Scientist: The target is a YkgJ family cysteine cluster protein from a Xanthomonadales bacterium.

Target sequence: MTERSCGPCTACCEGWLMSRHIEMSPGQPCQHCTRQGCAIYDERPEDPCRTFVCGWLQADSPLPEQLRPDLSGVVVMLDRKWRGRRIIKATPAGWTIPPDTLEKLMALARERSLPLTYLENLQKDGRYIGYRQMGYGPPEFVQAVQRSIGPSDIRVI

Starting binder: NFVLDSDDESFSPEQIELIEEAIREIEEEYPGVDFVGPRYNDTTLRVYLFDPETGTSFIIQYDKEFNILVLVILKPYDDDGYALVEFIFLYL

Modelled complex:
């Protein structure tokens, strides 16, 4: 019954959610990103802007209010799979996920019996140079991740 | 000792040096690390290292289609239910 909105949250256009269709990256927000939100909100491209819904905003979201990305420093996605397995995927709304938030995400993963994947954005002299990706899960999940690195594991710029 | 097949023209000397520099950085932190071997195809060059003292495994991979260097660090963990593995992706 409760319907959520982004409110003051602008995490999706700040560059932390990279896409090949929108020019943005860590440290380089979308050109239309403002303090008040997207400057072209009603004219946003269908892909990715209109089709993406973060896990906090989704219908019947299990995520508490404090996990809104602008409050928590993390964008959580609950509709993702990794190599056929349901996962909780977390991307920092920043360079790293705050430690207290990461503890909450790890607890959520254990509570739901799901793997967690999350990342840390890497920088050198203020410039984005890559990322560290972590797999947190039961041994069979970790072993599956360790078998190989494929194109689907590479974050697209 | 890292050795690429001398008849392989899939990778430039500069691309090979990316792997060699990463190997040297690992050897600085893990002086006892062993080179296990290279694997490669048209688009990727991959090497494996193993530190017997700590049980840490390393995979260094360069993918020329994405121009990305990947380091996988695999440490043995003790965790009753969950464990952790990490990948470092560096865009070049």
């Amino acid at each position: 019954m409760t319907e959520r909105s982004c409110g003051p949250c602008t995490a999706c256009c700040e560059g932390w959610l990279m896409s090949r269709h929108i020019e943005m990256s860590p440290g380089q927000p979308c050109q239309h990103c403002t303090r008040q939100g997207c400057a072209i909100y009603d004219e946003r491209p269908e892909d990715p802007c209109r089709t993406f819904v973060c896990g906090w905003l989704q219908a019947d979201s299990p995520l508490p209010e404090q996990l809104r990305p602008d409050l928590s420093g993390v964008v959580v996605m609950l509709d993702r799979k990794w190599r056929g397995r349901r996962i909780i995927k977390a991307t920092p709304a920043g360079w790293t996920i705050p430690p207290d938030t990461l503890e909450k995400l790890m607890a959520l993963a254990r509570e739901r019996s799901l793997p967690l994947t999350y990342l840390e954005n890497l920088q050198k002299d203020g410039r984005y140079i890559g990322y560290r990706q972590m797999g947190y899960g039961p041994p069979e999940f970790v072993q599956a991740v360790q078998r190989s690195i494929g194109p689907s594991d590479i974050r697209v710029i | 000792n890292f050795v690429l097949d001398s008849d392989d023209e899939s990778f430039s000397p500069e691309q090979i040096e990316l792997i060699e520099e990463a190997i040297r950085e690992i050897e600085e932190e893990y002086p006892g690390v062993d080179f296990v071997g290279p694997r490669y195809n048209d688009t990727t060059l991959r090497v494996y290292l193993f530190d017997p003292e700590t049980g840490t495994s390393f995979i260094i991979q360069y993918d020329k289609e994405f121009n990305i260097l990947v380091l996988v660090i695999l440490k043995p963990y003790d965790d009753d239910g969950y464990a952790l593995v990490e990948f470092i992706f560096l865009y070049l």

Colleague: The structures are predicted, and every binding outcome is inferred from them without any measurement.

Scientist: Binder Tyr82, in a loop, hydrogen-bonds to the backbone of target Ala109 and Leu114 and touches Arg110, Leu114 and Tyr136 through Pro138. What does tyrosine 82 to glutamate do?

Colleague: It is predicted to be deleterious. Glutamate touches target Arg110 and hydrogen-bonds to Tyr136, but the other contacts go and the binder shifts. A short, charged side chain probably cannot fill the ring's place.

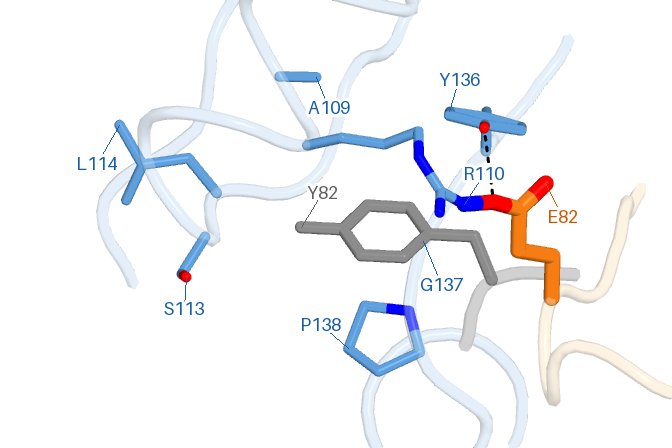
Tyrosine 82 to glutamate near target Ala109, Arg110, Leu114 and Tyr136, with the old side chain gray, the new one orange and target residues blue. Only one of the repeated predictions is pictured each time, with dashes for its possible hydrogen bonds; the description keeps to bonds found in a majority of the models.

Scientist: Binder Phe87 pairs its strand backbone with target Gln133 and touches Val145 and Ile149. What about phenylalanine 87 to isoleucine?

Colleague: Predicted affinity is higher, and this variant becomes the parent. Isoleucine keeps the pairing and target Val145 but loses Ile149. The contacts don't explain the gain, though branching near the backbone generally suits strands.

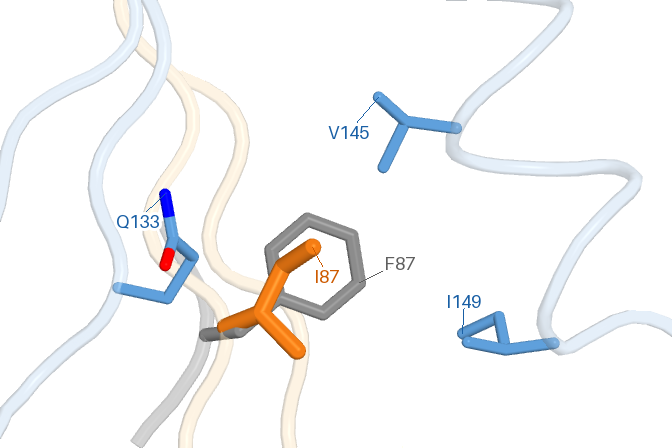
Phenylalanine 87 to isoleucine beside target Gln133, Val145 and Ile149.

Scientist: Binder Tyr77 rests in a loop against target Pro139 and Val142. And tyrosine 77 to methionine?

Colleague: The modelled interaction gets weaker. Methionine keeps only target Pro139, and contacts rearrange elsewhere. The broad ring may be what spans both hydrophobic residues.

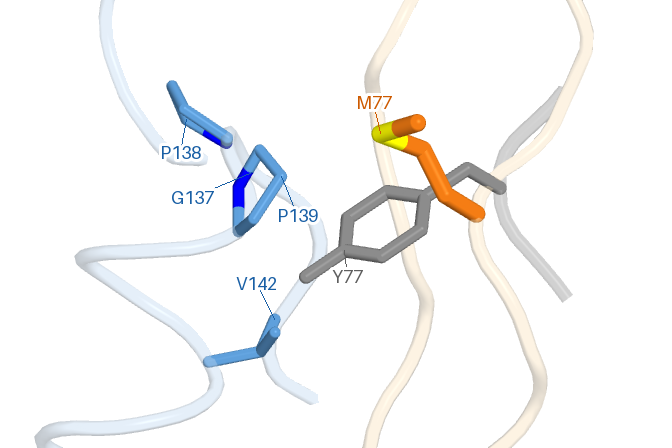
Tyrosine 77 to methionine near target Pro139 and Val142.

Scientist: Binder Tyr40, in the first strand, has no stable target contact. How does tyrosine 40 to glutamate fare?

Colleague: It is predicted to be neutral, so the parent stays. Glutamate finds no lasting partner either, which probably explains the tolerance despite some shuffling of other contacts.

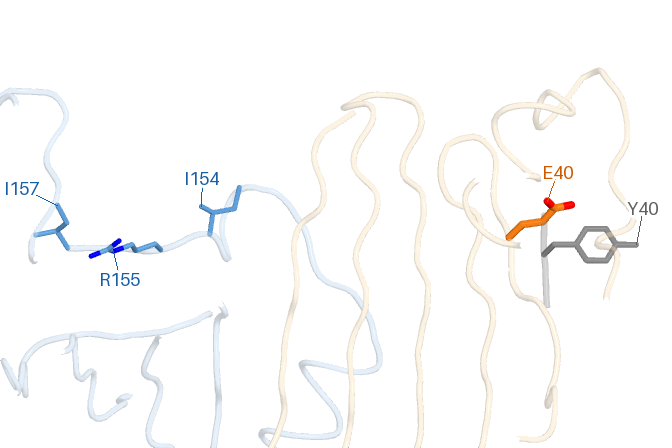
Tyrosine 40 to glutamate with target Ile154, Arg155 and Ile157.

Scientist: Binder Ala83 makes a backbone hydrogen bond with target Gly137. What follows from alanine 83 to valine?

Colleague: The calculation strongly disfavors it. Valine keeps that bond and reaches target Val142, but binder Tyr77 loses Val142, Ile87 loses target Val145, and Gln61 loses its bond to target Ile149. The added bulk seems to displace other contacts.

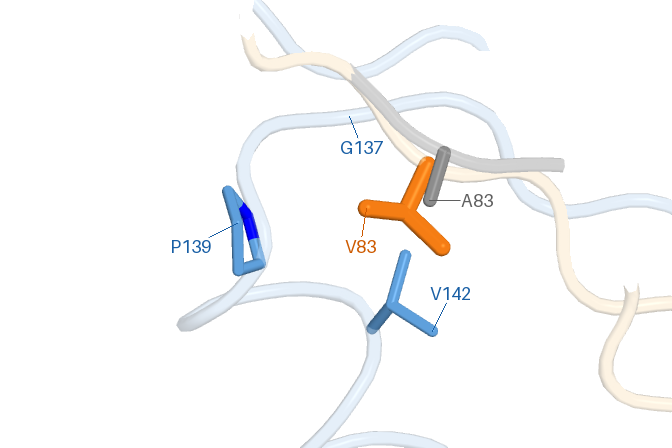
Alanine 83 to valine beside target Gly137, Pro139 and Val142.

Scientist: At that same backbone link to target Gly137, what about alanine 83 to methionine?

Colleague: Predicted affinity is much lower. Methionine keeps the link and touches target Pro139 and Val142, yet the same contacts vanish as with valine. That suggests the trouble is size, whether branched or flexible.

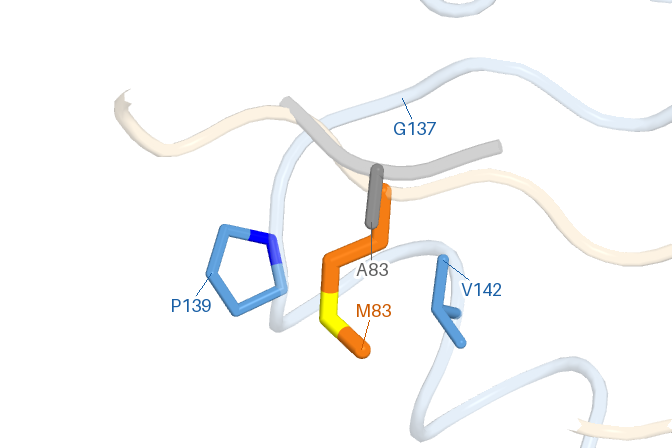
Alanine 83 to methionine beside target Gly137, Pro139 and Val142.

Scientist: Binder Pro38, in the first strand, holds no lasting target contact. Does proline 38 to serine matter?

Colleague: The modelled interaction is essentially unchanged, and the replacement is not kept. Serine also stays clear of the target, so little seems to depend on it.

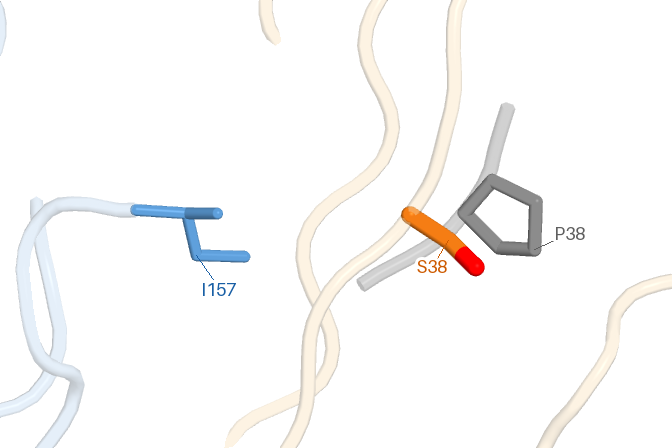
Proline 38 to serine with target Ile157.

Scientist: Binder Val72, in the fourth strand, lies against target Ile149. What happens with valine 72 to serine?

Colleague: That is disfavored by the calculation. Serine only grazes target Gln146, and binder Gln61 loses its bond to Ile149. A small polar group is probably poor cover for the target's isoleucine.

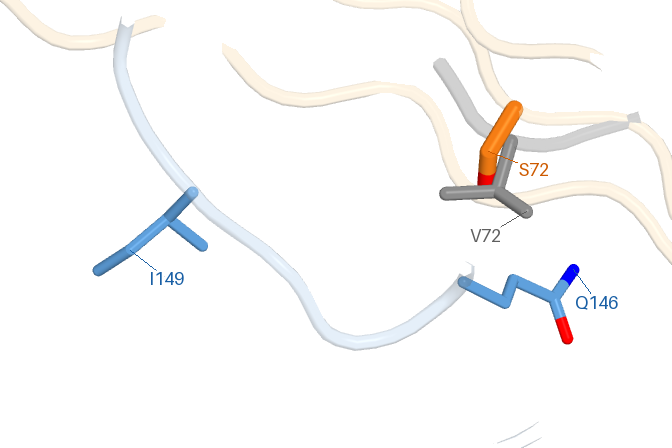
Valine 72 to serine near target Gln146 and Ile149.

Scientist: Binder Ile59 meets target Ile149 from the third strand. And isoleucine 59 to valine?

Colleague: Predicted affinity drops. Valine makes no stable target contact, so being a carbon shorter apparently leaves it out of reach.

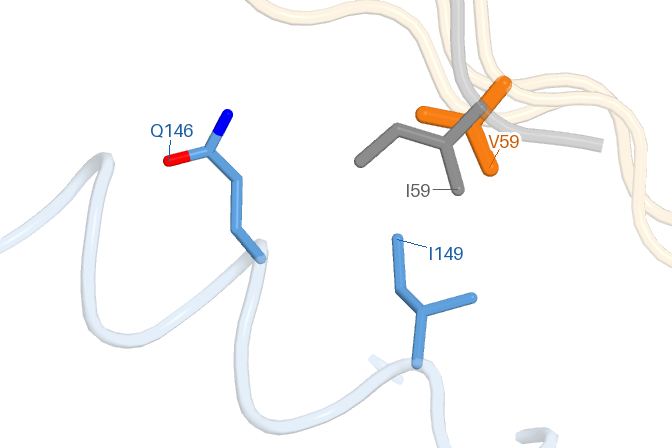
Isoleucine 59 to valine near target Gln146 and Ile149.

Scientist: Returning to the binder ring against target Pro139 and Val142, what does tyrosine 77 to glutamine do?

Colleague: It is predicted to be deleterious. Like methionine, glutamine keeps target Pro139 and loses Val142. Since polar and nonpolar chains both fall short, the ring's shape likely matters.

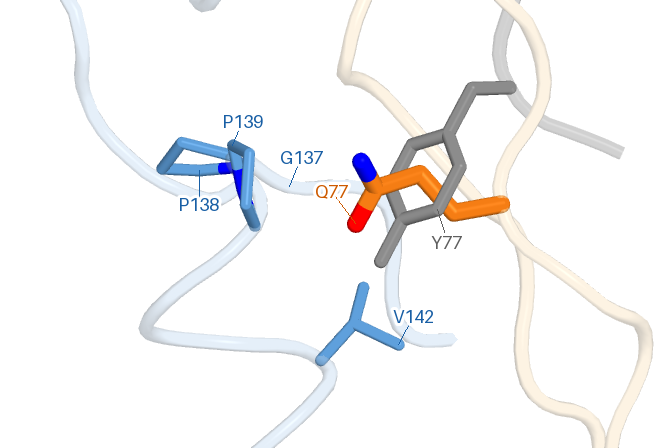
Tyrosine 77 to glutamine near target Pro139 and Val142.

Scientist: Binder Glu86, in the pairing strand, touches target Arg132 and Met134 and forms a salt bridge with the arginine. What about glutamate 86 to phenylalanine?

Colleague: The calculation favors it, making this the parent. Phenylalanine touches only target Met134, and neighboring binder residues shed some contacts. Hydrophobic cover for that methionine may be worth more than the salt bridge.

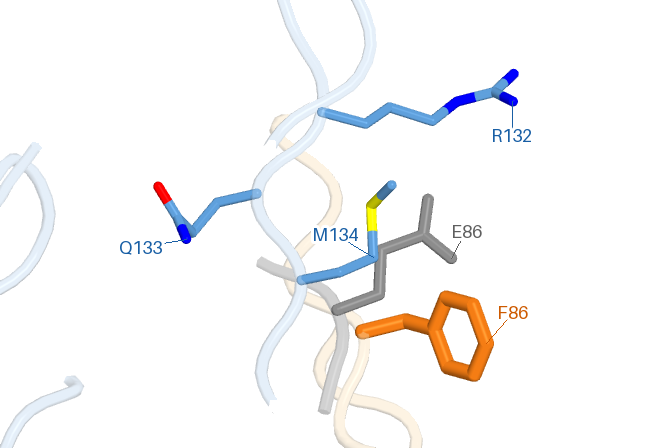
Glutamate 86 to phenylalanine beside target Arg132 and Met134.

Scientist: Binder Arg46, in the second strand, hydrogen-bonds to the backbone of target Gln146. How does arginine 46 to valine fare?

Colleague: The modelled interaction gets far weaker. Valine merely brushes target Gly150 and Ile154, while binder Phe66 loses target Pro151 and Phe89 loses Ile154. Arginine's long hydrogen-bond donor probably anchors the end of that target helix.

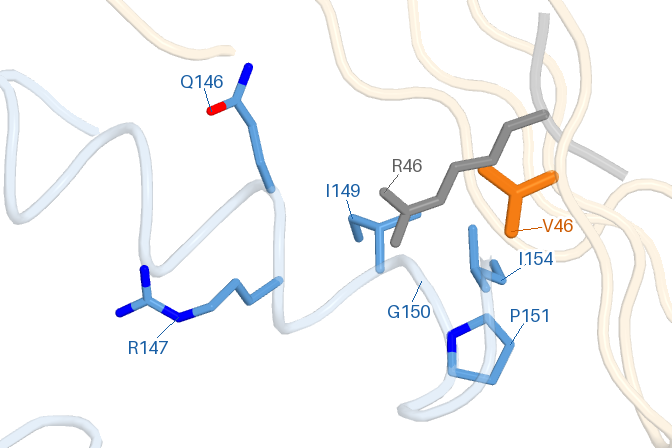
Arginine 46 to valine near target Gln146, Gly150, Pro151 and Ile154.

Scientist: The parent's Phe86 touches target Met134. What comes of phenylalanine 86 to methionine?

Colleague: It is predicted to be beneficial and is carried forward. Methionine keeps target Met134 and regains contact with Arg132. A flexible nonpolar chain can plausibly lie along both.

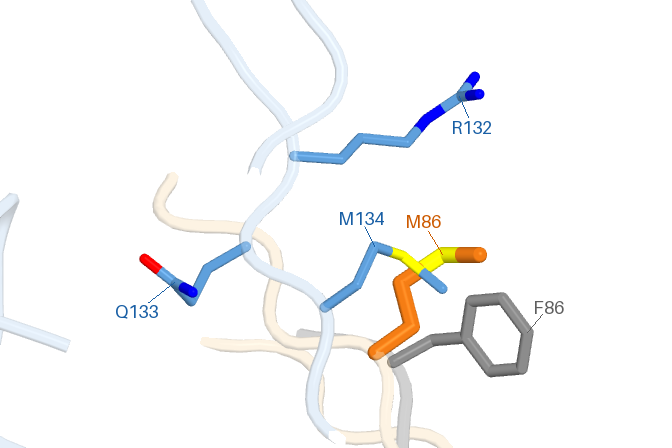
Phenylalanine 86 to methionine beside target Arg132 and Met134.

Scientist: Binder Ala83 still bonds through its backbone to target Gly137. And alanine 83 to glycine?

Colleague: Predicted affinity is lower. The bond survives, so the contacts give no explanation. Glycine may loosen the strand, leaving alanine the best compromise tried between flexibility and bulk.

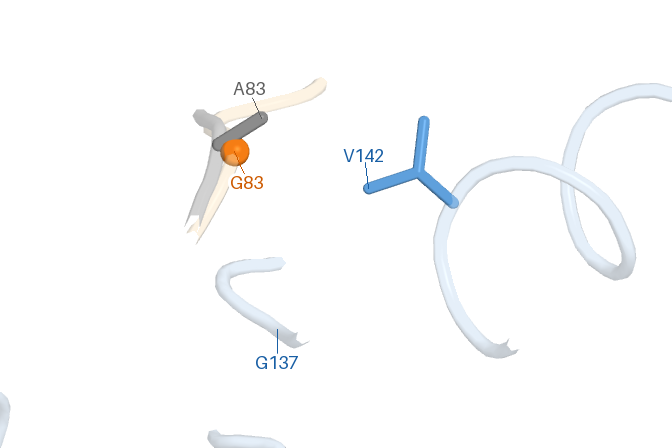
Alanine 83 to glycine beside target Gly137 and Val142.

Scientist: Binder Phe89, further along that strand, touches target Ile154. What does phenylalanine 89 to threonine do?

Colleague: The modelled interaction weakens. Threonine has no lasting contact, and binder Arg46 loses its bond to target Gln146. Binder Arg39 and Tyr40 pick up the target's tail, but apparently cannot make up for the large hydrophobic ring.

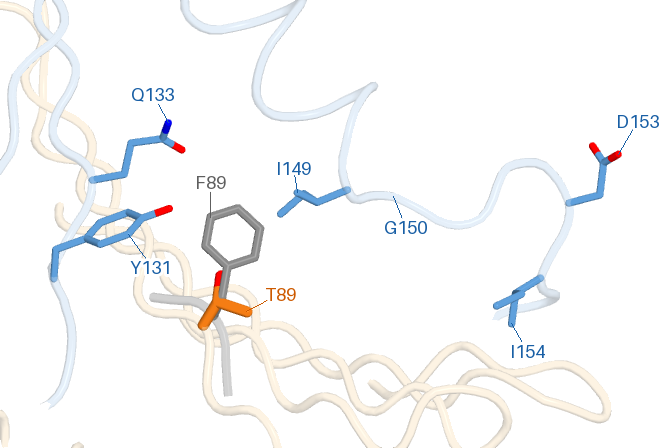
Phenylalanine 89 to threonine near target Gln133, Ile149 and Ile154.

Scientist: Next door, binder Leu90 has no stable target contact. What about leucine 90 to isoleucine?

Colleague: The calculation disfavors it. Isoleucine makes no such contact either, and the only gain is binder Val70 touching target Ile149, so the interface leaves this unexplained.

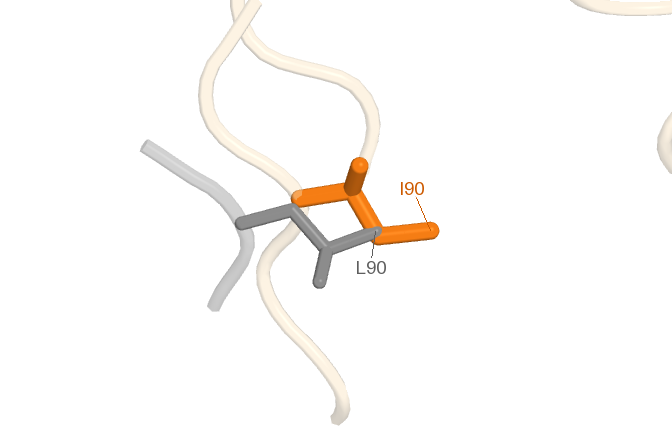
Leucine 90 to isoleucine, with no target residue close enough to draw.

Scientist: Binder Asp78, in a loop, hydrogen-bonds to target Tyr136. And aspartate 78 to isoleucine?

Colleague: It is predicted to be strongly deleterious. Isoleucine cannot make that bond and finds no substitute. Binder Tyr77 also loses target Val142, and Asp80 loses target Arg110, suggesting that the aspartate positions the whole loop.

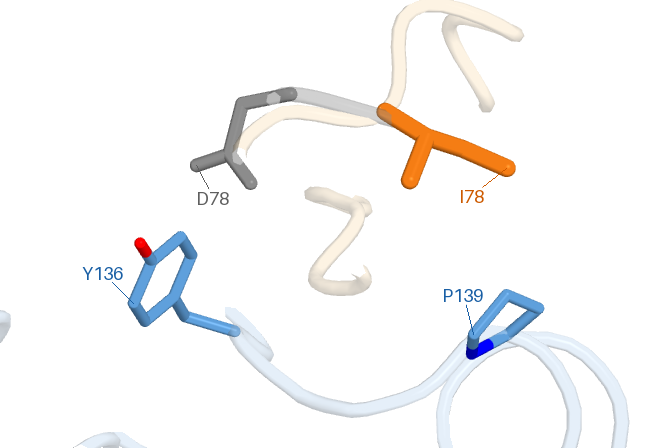
Aspartate 78 to isoleucine near target Tyr136 and Pro139.

Scientist: Binder Leu84, in the pairing strand, sits against target Tyr136. What happens with leucine 84 to serine?

Colleague: Predicted affinity is about the same, and the parent stays. Serine only skims target Met106, Gly135 and Tyr136, so leucine's contact seems to contribute little.

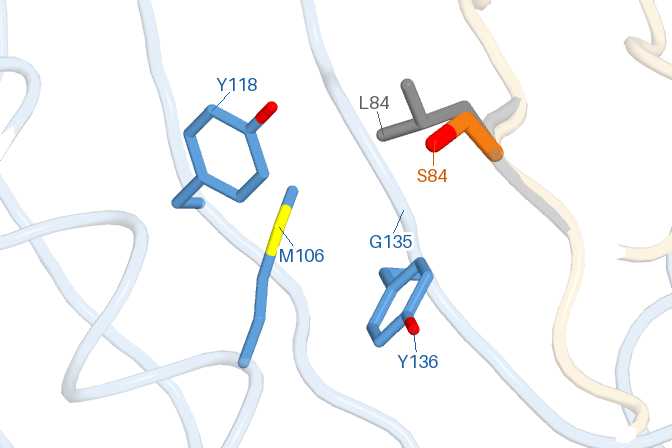
Leucine 84 to serine near target Met106, Gly135 and Tyr136.

Scientist: Which design is best overall?

Colleague: The one carrying phenylalanine 87 to isoleucine and, by way of phenylalanine, glutamate 86 to methionine. The calculation favors it greatly over the start, and its predicted interface is confident.

Final binder: NFVLDSDDESFSPEQIELIEEAIREIEEEYPGVDFVGPRYNDTTLRVYLFDPETGTSFIIQYDKEFNILVLVILKPYDDDGYALVMIIFLYL

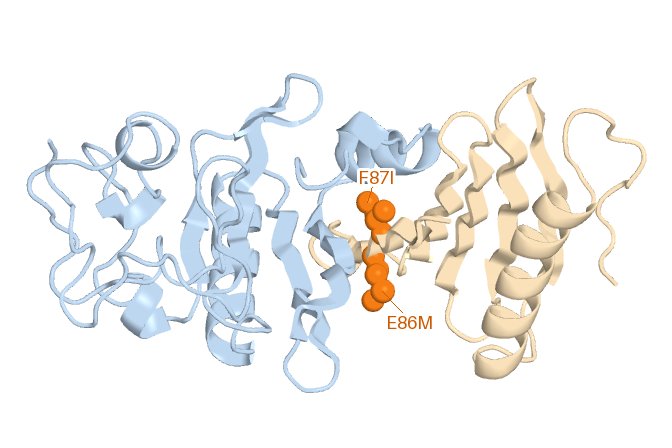
The final complex, with the target pale blue, the binder pale orange and side chains that differ from the start as orange spheres.

Scientist: So what does this target want from a binder?

Colleague: The predictions favor a strand whose residues 83, 85 and 87 pair with the backbone of target Gly137, Gly135 and Gln133. Along it they prefer small alanine at 83, flexible nonpolar methionine at 86, isoleucine at 87 and a large hydrophobe at 89.

In the preceding binder loop, they favor tyrosines at 77 and 82 for broad contact and aspartate at 78 to bond with target Tyr136. Around target Gln146 and Ile149, they favor binder Arg46 as a backbone anchor, with hydrophobic Ile59 and Val72.

They disfavor bulk or glycine at binder position 83, losing those rings or polar anchors, shrinking 59 or 72, and isoleucine at 90. Binder positions 38, 40 and 84 tolerate the replacements tried, with no predicted gain.